Nanobody design against a Nocardioides IrrE N-terminal-like domain protein

Target sequence: MVSRWNPWRAVARRPDVTVVFDDPGEGNVGILDLRTRTITLCPTLLQDERRSTLTHELVHLERGSPCAPGDWEEREVARIAAGRIIPLPALVEAVKWSDHLEEQALELWVDEDTVRVRLRHLTDRERAELSQARAARDGLETSDGPTLAP

Starting nanobody: QVQLQQSGGGLVQAGGSLRLSCAASGRIFGSYSMGWFRQAPGKEREFVGGIRWRGSETTYADSVRGRFTISRDDAKATVYLQMNSLKPEDTAVYYCATIRISLTSSGRRRSPIWGQGTQVTVSS

Here is the predicted structure of the unmutated complex.
């Protein structure tokens, strides 16, 4: 298991930030109050969901984006958060284990939505690297992409 | 999208037993849970019990603890609610649900996927 960045360690290094466990309201699983620098996490979240949600709110904090962000900002925060908690080497290993999103999320110790976001925002280089990892897993080895037949 | 198809239910005398089924049309893994809820006429929908998909952990509402048992069959992607020692107070429409977290324009939110509901009626 490869675990690099840890949102709990990140928040521990920020004494100005408070994390509380309470109902964020409106069906939300986490919220950030920029004024008080307080992150509220729903107490019924499982640990992988907490890791994913805390990372999302930490990215909001870093970007200074308030609790009413709009569609574009939420997508950007999610993209950055997924990339932070799922570095490419870890994603490669998860894809080698399984093509099923649920099993990848289990391996990465994040929720499924976070994996989905990560996969949606692959760069061309990242996509090529995942393709090669899948080919190697399936017993098909490609050392030279241009010569793949057809 | 995952779809949940419920079966079972019906009319039973107090003290009797019923088994409800909830079959998923897709795979459900990871940290997500499957739960059973019920709604009696004029009441809010209430939690009955739940099971983690990747484990054997179950939880139950106090009102059903010891009488209801949740189990699953991973090969059939089906969760069961075994209801024993039924009481008239258990009369309700029973729903299964899986709760997923998804990104919305308002942030990360819970997005339950509900089964269609199954009537359970317990006569005295």
């Amino acid at each position: 298991m490869v675990s690099r960045w840890n949102p709990w360690r990140a928040v521990a290094r920020r004494p100005d930030v408070t994390v509380v466990f309470d109902d964020p309201g409106e069906g939300n699983v986490g919220i950030l109050d920029l004024r008080t620098r307080t992150i509220t996490l729903c107490p019924t979240l499982l640990q992988d969901e907490r890791r994913s949600t805390l990372t999302h709110e930490l990215v909001h904090l870093e970007r200074g984006s308030p609790c009413a962000p709009g569609d574009w900002e939420e997508r950007e925060v999610a993209r950055i958060a997924a990339g932070r908690i799922i570095p490419l080497p870890a994603l490669v290993e998860a894809v080698k284990w399984s093509d099923h999103l649920e099993e990848q999320a289990l391996e990465l110790w994040v929720d499924e939505d976070t994996v989905r976001v990560r996969l949606r925002h692959l760069t061309d280089r990242e996509r090529a690297e995942l393709s090669q990892a899948r080919a190697a897993r399936d017993g098909l080895e490609t050392s030279d992409g241009p010569t793949l037949a057809p | 999208q995952v779809q949940l198809q419920q079966s079972g239910g019906g009319l039973v005398q107090a003290g009797g037993s019923l088994r409800l089924s909830c079959a998923a049309s897709g795979r459900i893994f990871g940290s997500y849970s499957m739960g059973w809820f019920r709604q009696a006429p004029g009441k809010e929908r209430e939690f009955v019990g739940g099971i983690r998909w990747r484990g054997s952990e179950t939880t139950y509402a106090d009102s059903v603890r010891g009488r209801f048992t949740i189990s699953r069959d991973d090969a059939k992607a089906t969760v069961y609610l075994q209801m024993n020692s039924l009481k008239p107070e258990d009369t309700a429409v029973y729903y299964c649900a899986t709760i997923r977290i998804s990104l919305t324009s308002s942030g990360r939110r819970r997005s339950p996927i509900w089964g269609q509901g199954t009537q359970v009626t317990v006569s005295s």

The site combines target loops around E26 to V29 and C42 to L46 with helices rich in acidic residues. CDR3 starts out across the loops and neighboring helices, CDR2 rests on the target's L46, and CDR1 reaches its H100, E102 and E112. Numbering is sequential along each chain, not an antibody scheme. All structures and changes in binding here are predicted, not measured. Each variant is compared with the parent, the best design so far. Changed residues are always the binder's, and the partners they touch are the target's.

R108T shortens a CDR3 arginine that forms salt bridges with D111 and D113, hydrogen-bonds to T53, packs on S52 and H56, and pairs backbones with V29. The predicted verdict is a large loss. No reliable pose emerges, probably because threonine has neither the reach nor the charge for this acidic pocket.

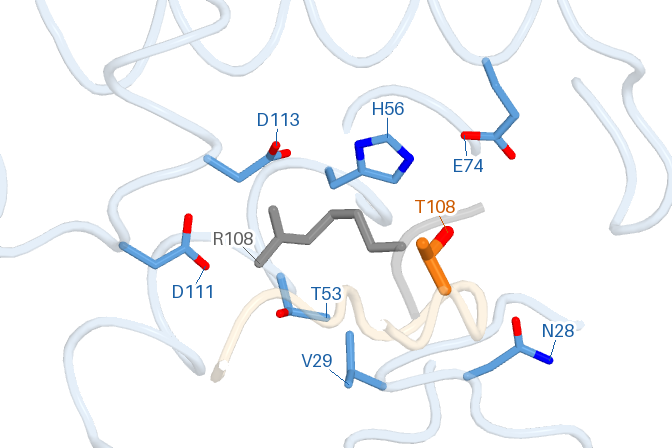
R108T overlaid on the parent's pose, with the old side chain gray, the new one orange, and target residues including T53, D111 and D113 blue. Dashes in these pictures mark polar contacts in a single prediction; some don't hold up in repeat predictions, and the text doesn't count them.

I101R replaces a CDR3 isoleucine lying against V29 and E49. The variant scores as strongly detrimental to predicted binding. The model cannot place it confidently. Despite the acid nearby, this spot may need compact, nonpolar packing.

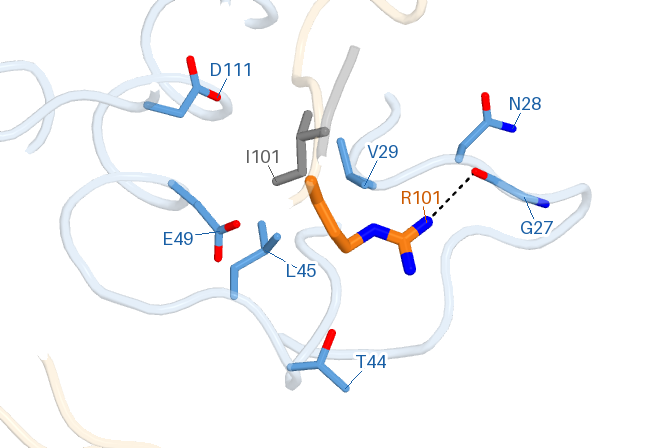
I101R near the target's V29, L45 and E49.

R27Y, Y32T, I101L and S105H come together. In CDR1, R27 hydrogen-bonds to H100 and Y32 packs on E112; in CDR3, I101 meets V29 and E49, and S105 meets D71. With these installed, the nanobody is expected to be a far inferior binder. Its pose is uncertain, and no single change can be blamed.

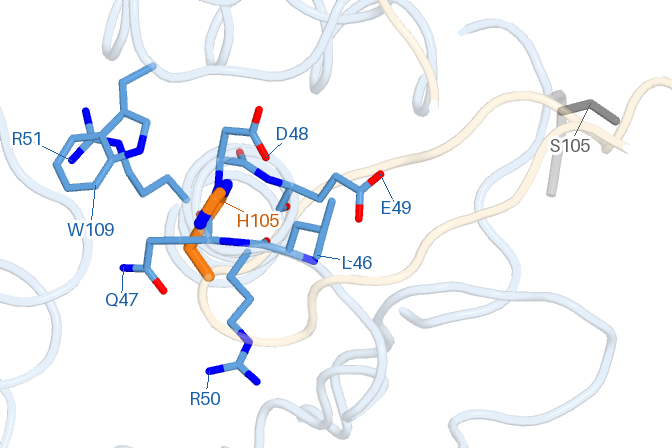
S105H overlaid on the parent's pose, with the target's L46 to R51 and W109.

F29S in CDR1 joins L103V, R109K and R110Q in CDR3. F29 packs on E102, and L103 on E74, R75 and A78. R109 bonds to the E26 backbone and lies along G27 and N28, while R110 pairs backbones with G27, packs on V29 and bonds to T44. Against this target, the set is predicted to be highly favorable, and it becomes the parent.

S29 now hydrogen-bonds to E112, as does the binder's S31, while its R27 and G30 engage E102. V103 sits on D113 and V117, its backbone bonding to D113, though the binder's R108 gives up that salt bridge. K109 adds a bond to N28, and Q110 keeps the G27 pairing. Smaller side chains may let both loops settle better, but the credit belongs to the group.

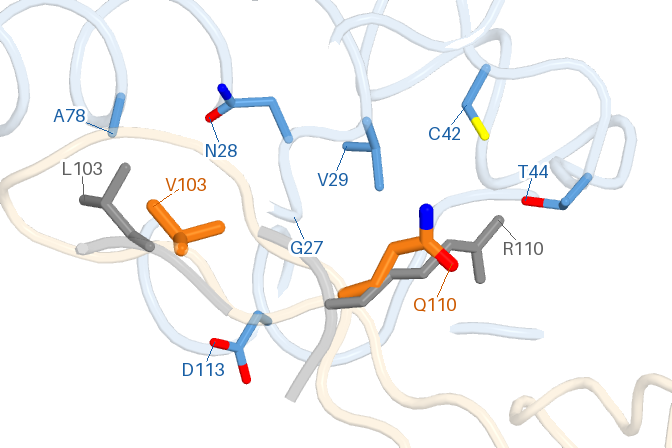
R110Q and L103V with the target's G27, V29, T44, A78 and D113.

G30D, R52K, I101Y and R108Q span all three CDRs. G30 bonds to E102 through its backbone, R52 touches L46 and pairs with D48, I101 packs on V29, E49 and D111, and R108 bridges to D111. Were the binder to take these on, the modelled result would be a severe loss of binding. No dependable pose remains. This fits the earlier sensitivity of positions 101 and 108, without isolating either.

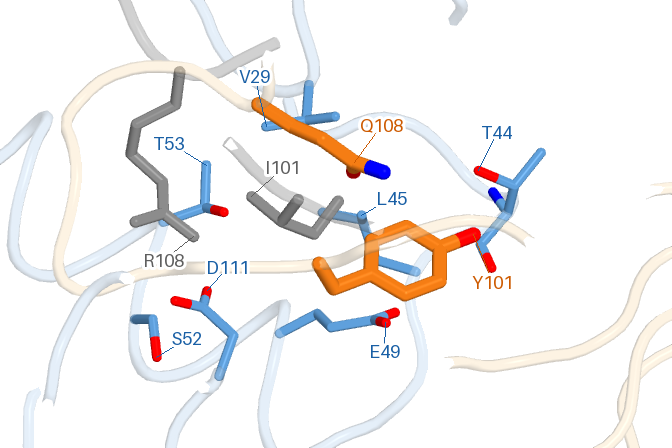
R108Q and I101Y overlaid on the parent's pose, near the target's V29, E49, T53 and D111.

S29A removes the hydroxyl from a serine that bonds to E112. The computed classification is affinity-reducing. Alanine holds no lasting contact, and the binder's R27 loses its salt bridge to E102, suggesting that the serine helps position CDR1.

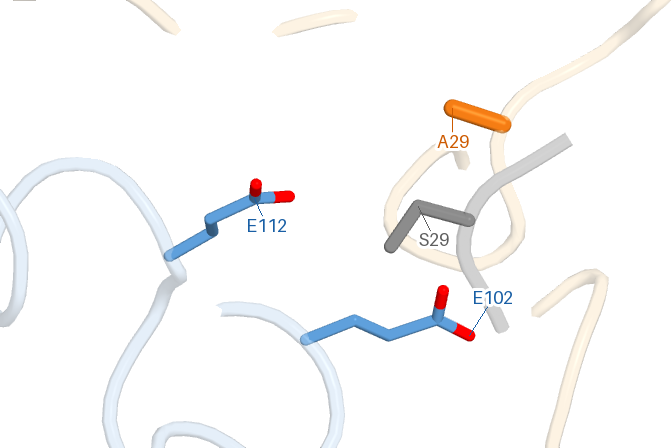
S29A with the target's E102 and E112.

Q110R restores the original arginine where glutamine pairs backbones with G27 and packs on V29. The computed verdict is a loss. Arginine keeps those contacts and adds a salt bridge to D23, so the contacts do not explain the result. An extra charge pair is no guarantee of improvement.

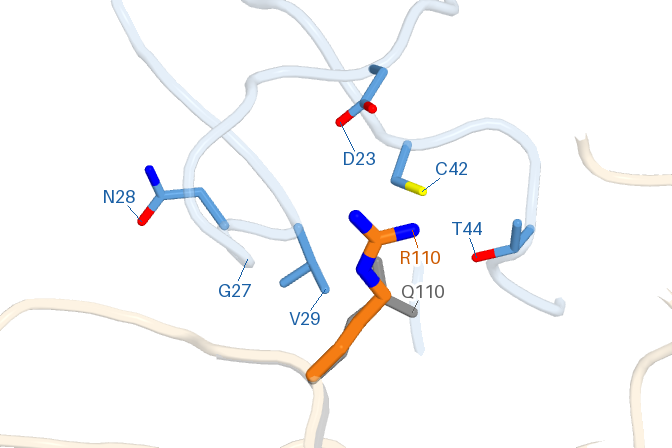
Q110R with the target's D23, G27, V29 and T44.

S29R, S102K, R108Y and Q110L replace the serine bonded to E112, a CDR3 serine grazing D113, the arginine bridging to D111, and the glutamine on G27 and V29. The combination is predicted to be very detrimental. R29 forms a salt bridge with E112, while K102 and L110 keep much the same contacts. Y108 retains the backbone pairing and touches H56 but loses the bonds to T53, T114 and D111, a plausible though unisolated cause.

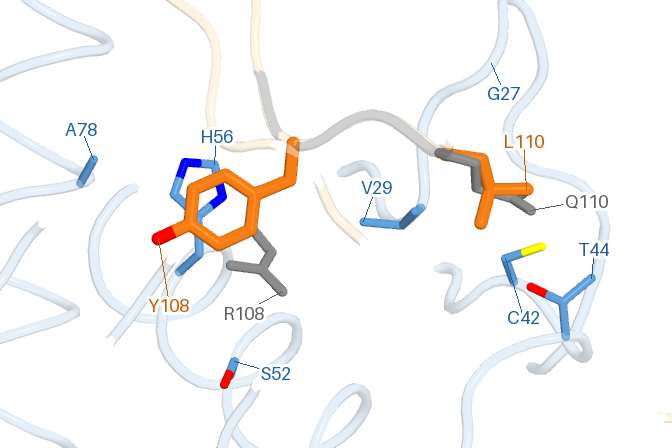
R108Y and Q110L with the target's G27, V29, S52 and H56.

E57K reverses the charge of a CDR2 glutamate that packs on L46 and Q47 and bonds to the Q47 backbone. Carrying it, the nanobody is modelled as a much poorer binder. Lysine finds no steady partner, and the binder's R27 and S33 lose E102 and L46 respectively. The acidic surroundings apparently do not make this a good place for a positive charge.

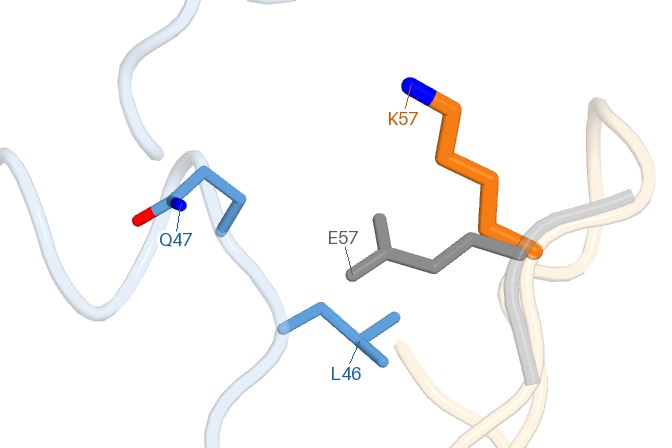
E57K beside the target's L46 and Q47.

S106D puts an acid on a CDR3 serine that only brushes N28 and E74. For this target, the prediction is strongly unfavorable. The pose is unresolved; repulsion from the target's E74 and D113 is one possible reason.

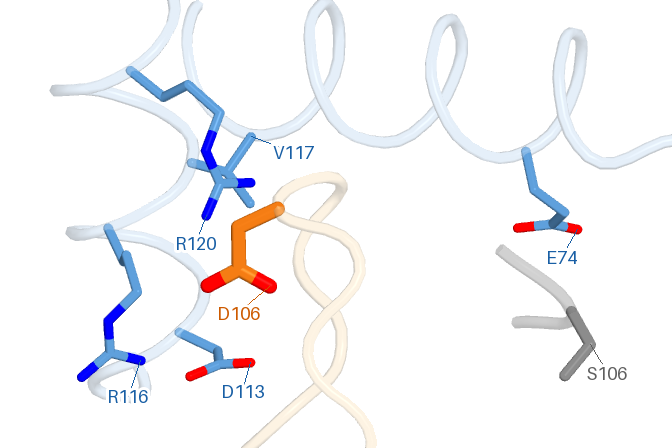
S106D overlaid on the parent's pose, near the target's E74, D113, R116 and R120.

S29E exchanges the serine bonded to E112 for a glutamate. Adopting it would be expected to weaken binding. E29 has no stable contact, and the binder's R27 and G30 lose their bonds to E102. As with alanine, the likely problem is the missing hydrogen-bond donor, here perhaps compounded by like charges.

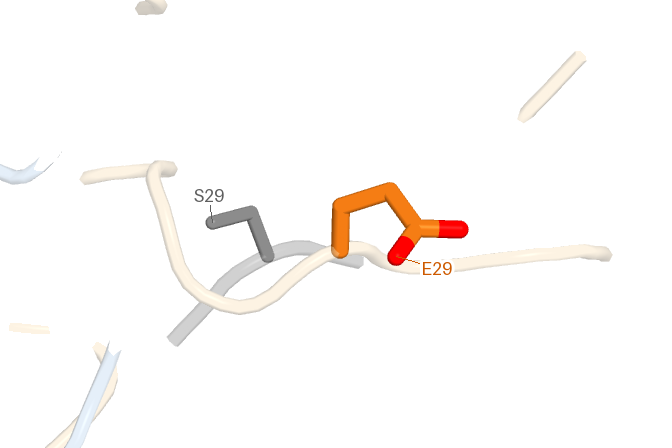
S29E, with the parent overlaid on the variant's pose and no target residue close enough to draw.

S105R lengthens the CDR3 serine resting on D71. The model classes it as affinity-reducing. Arginine touches D71 without forming a salt bridge, and the binder's V103 comes off V117, so the added bulk may shift the loop.

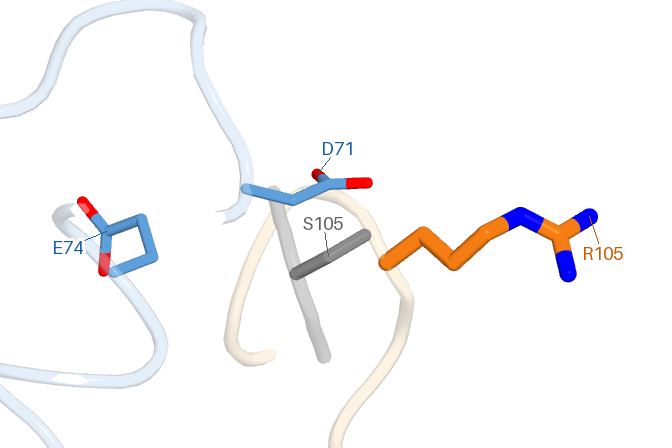
S105R with the target's D71 and E74.

P112L changes a proline late in CDR3 that has no steady contact with the target. The predicted verdict is a gain, and the change is carried forward. Leucine makes no steady contact either. The interface offers no explanation, though removing proline could let the loop's backbone relax.

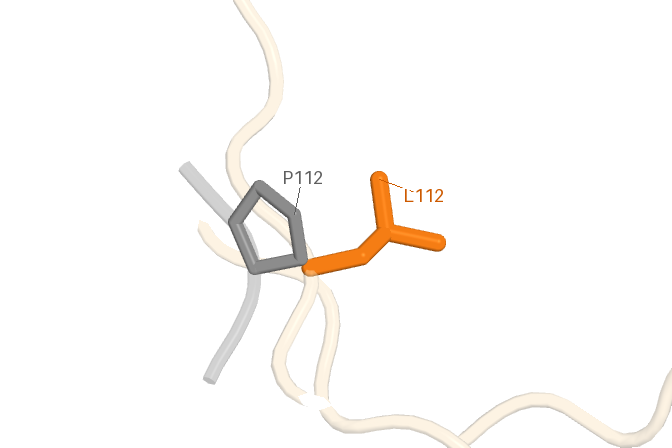
P112L, with no target residue close enough to draw.

T104S trims a methyl group from a CDR3 residue that just reaches E74. The variant scores as inconsequential for predicted binding, and the parent stays. Serine grazes E74 in the same way, and the binder's S105 picks up R75. The methyl seems to matter little.

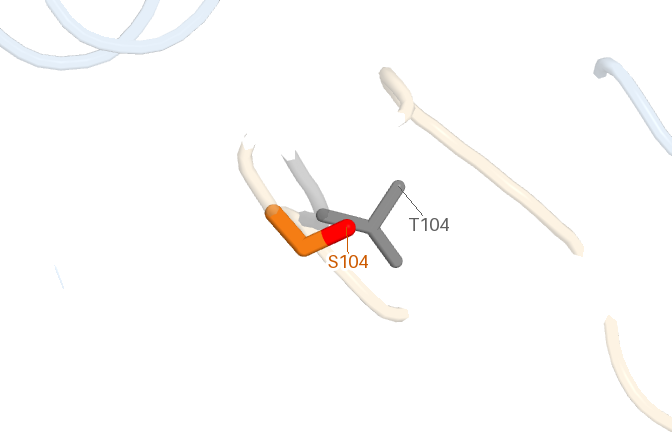
T104S, with no target residue near enough to be shown.

E57L replaces the glutamate on L46 and Q47, which also lies close to the like-charged D48. With leucine installed, the nanobody is predicted to be a superior binder, and it becomes the parent. L57 packs on L46, and the binder's T59 gains a hydrogen bond to R50. Since lysine fared badly here, the benefit probably involves nonpolar packing as well as relief of repulsion.

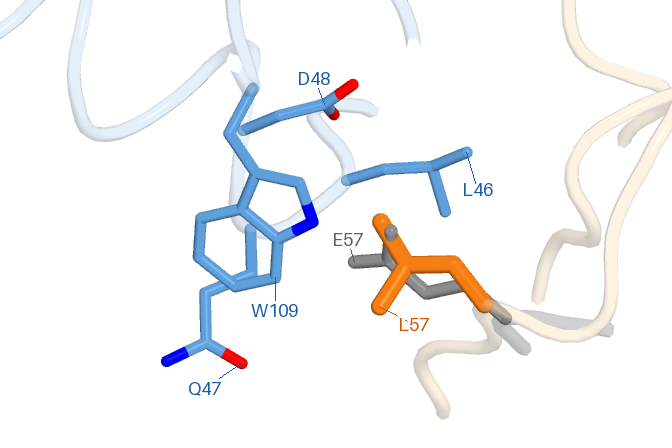
E57L with the target's L46, Q47, D48 and W109.

V103R replaces the valine that packs on D113 and V117 and bonds to D113 through its backbone. The computed effect is unfavorable. Arginine loses those contacts and approaches the target's R120, although the binder's R108 regains D113. Lost packing and like-charge repulsion are likely costs.

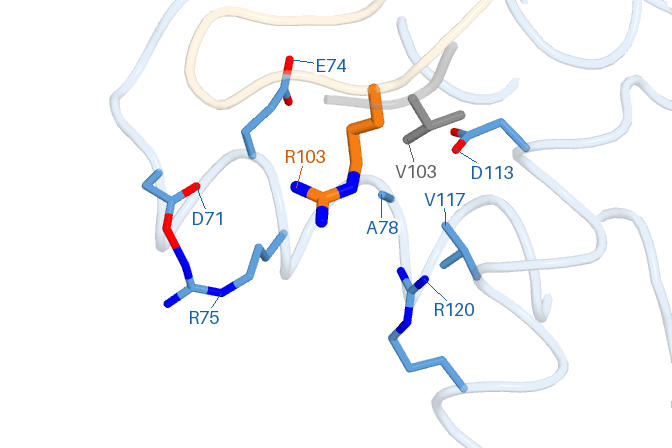
V103R among the target's E74, D113, V117 and R120.

S56D, L57K, V103T and S111D arrive together. S56 in CDR2 and S111 in CDR3 have no steady partners, L57 rests on L46, and V103 on D113 and V117. Taking on the set would bring a large predicted loss of binding. Neither aspartate engages the target, while T103 keeps V117 and adds a bond to D113. K57 scarcely reaches L46, and the binder's T59 loses R50. The earlier result makes lysine a suspect, but the other changes may contribute.

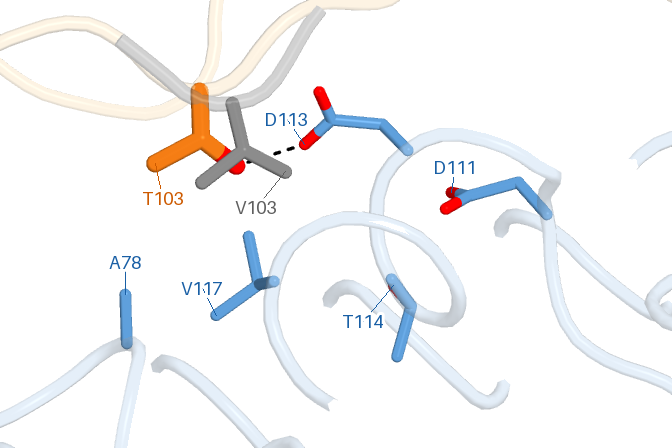
V103T with the target's A78, D113, T114 and V117.

R52V shortens a CDR2 arginine that packs on L46 and L106 and forms salt bridges with D48 and E49. Its predicted classification is sharply affinity-reducing. Valine only skims L46 and D48, and CDR1 loses several contacts with E102 and E112. Arginine probably suits this spot because its long stem covers the leucines while its charged tip meets the acids.

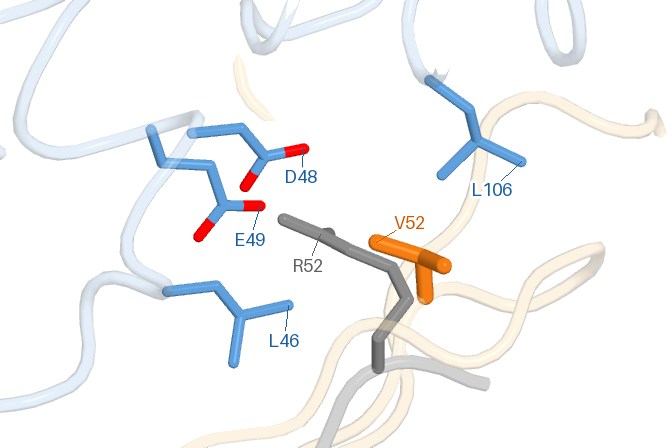
R52V with the target's L46, D48, E49 and L106.

The best design carries F29S, E57L, L103V, R109K, R110Q and P112L. It has a confidently modelled interface and is predicted to bind far better than the start.

Final nanobody: QVQLQQSGGGLVQAGGSLRLSCAASGRISGSYSMGWFRQAPGKEREFVGGIRWRGSLTTYADSVRGRFTISRDDAKATVYLQMNSLKPEDTAVYYCATIRISVTSSGRKQSLIWGQGTQVTVSS

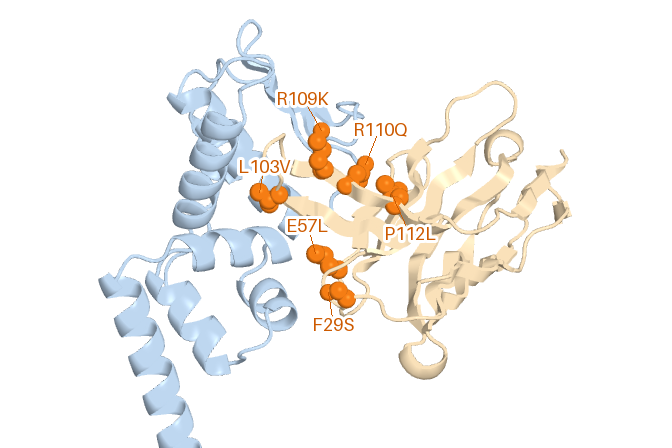
The final complex, with the target pale blue, the binder pale orange, and side chains that differ from the start as orange spheres.

The predictions favor a binder anchored by arginine at 108, reaching the target's T53 and D111, and at 52, spanning its L46, D48 and E49. Around these they favor compact nonpolar side chains: isoleucine at 101 against L45 and E49, valine at 103 against V117, and leucine at 57 against L46. Serine at 29 suits E112, and glutamine at 110 is preferred to arginine along the G27 to V29 loop, where the binder's K109 also bonds. Leucine at 112 helps without steady contact, and 104 accepts serine or threonine.

The predictions argue against shortening either anchoring arginine or placing acids at 29 or 106. They also discourage adding positive charge simply because the target is acidic: lysine at 57 and arginine at 101, 103, 105 or 110 each weaken modelled binding.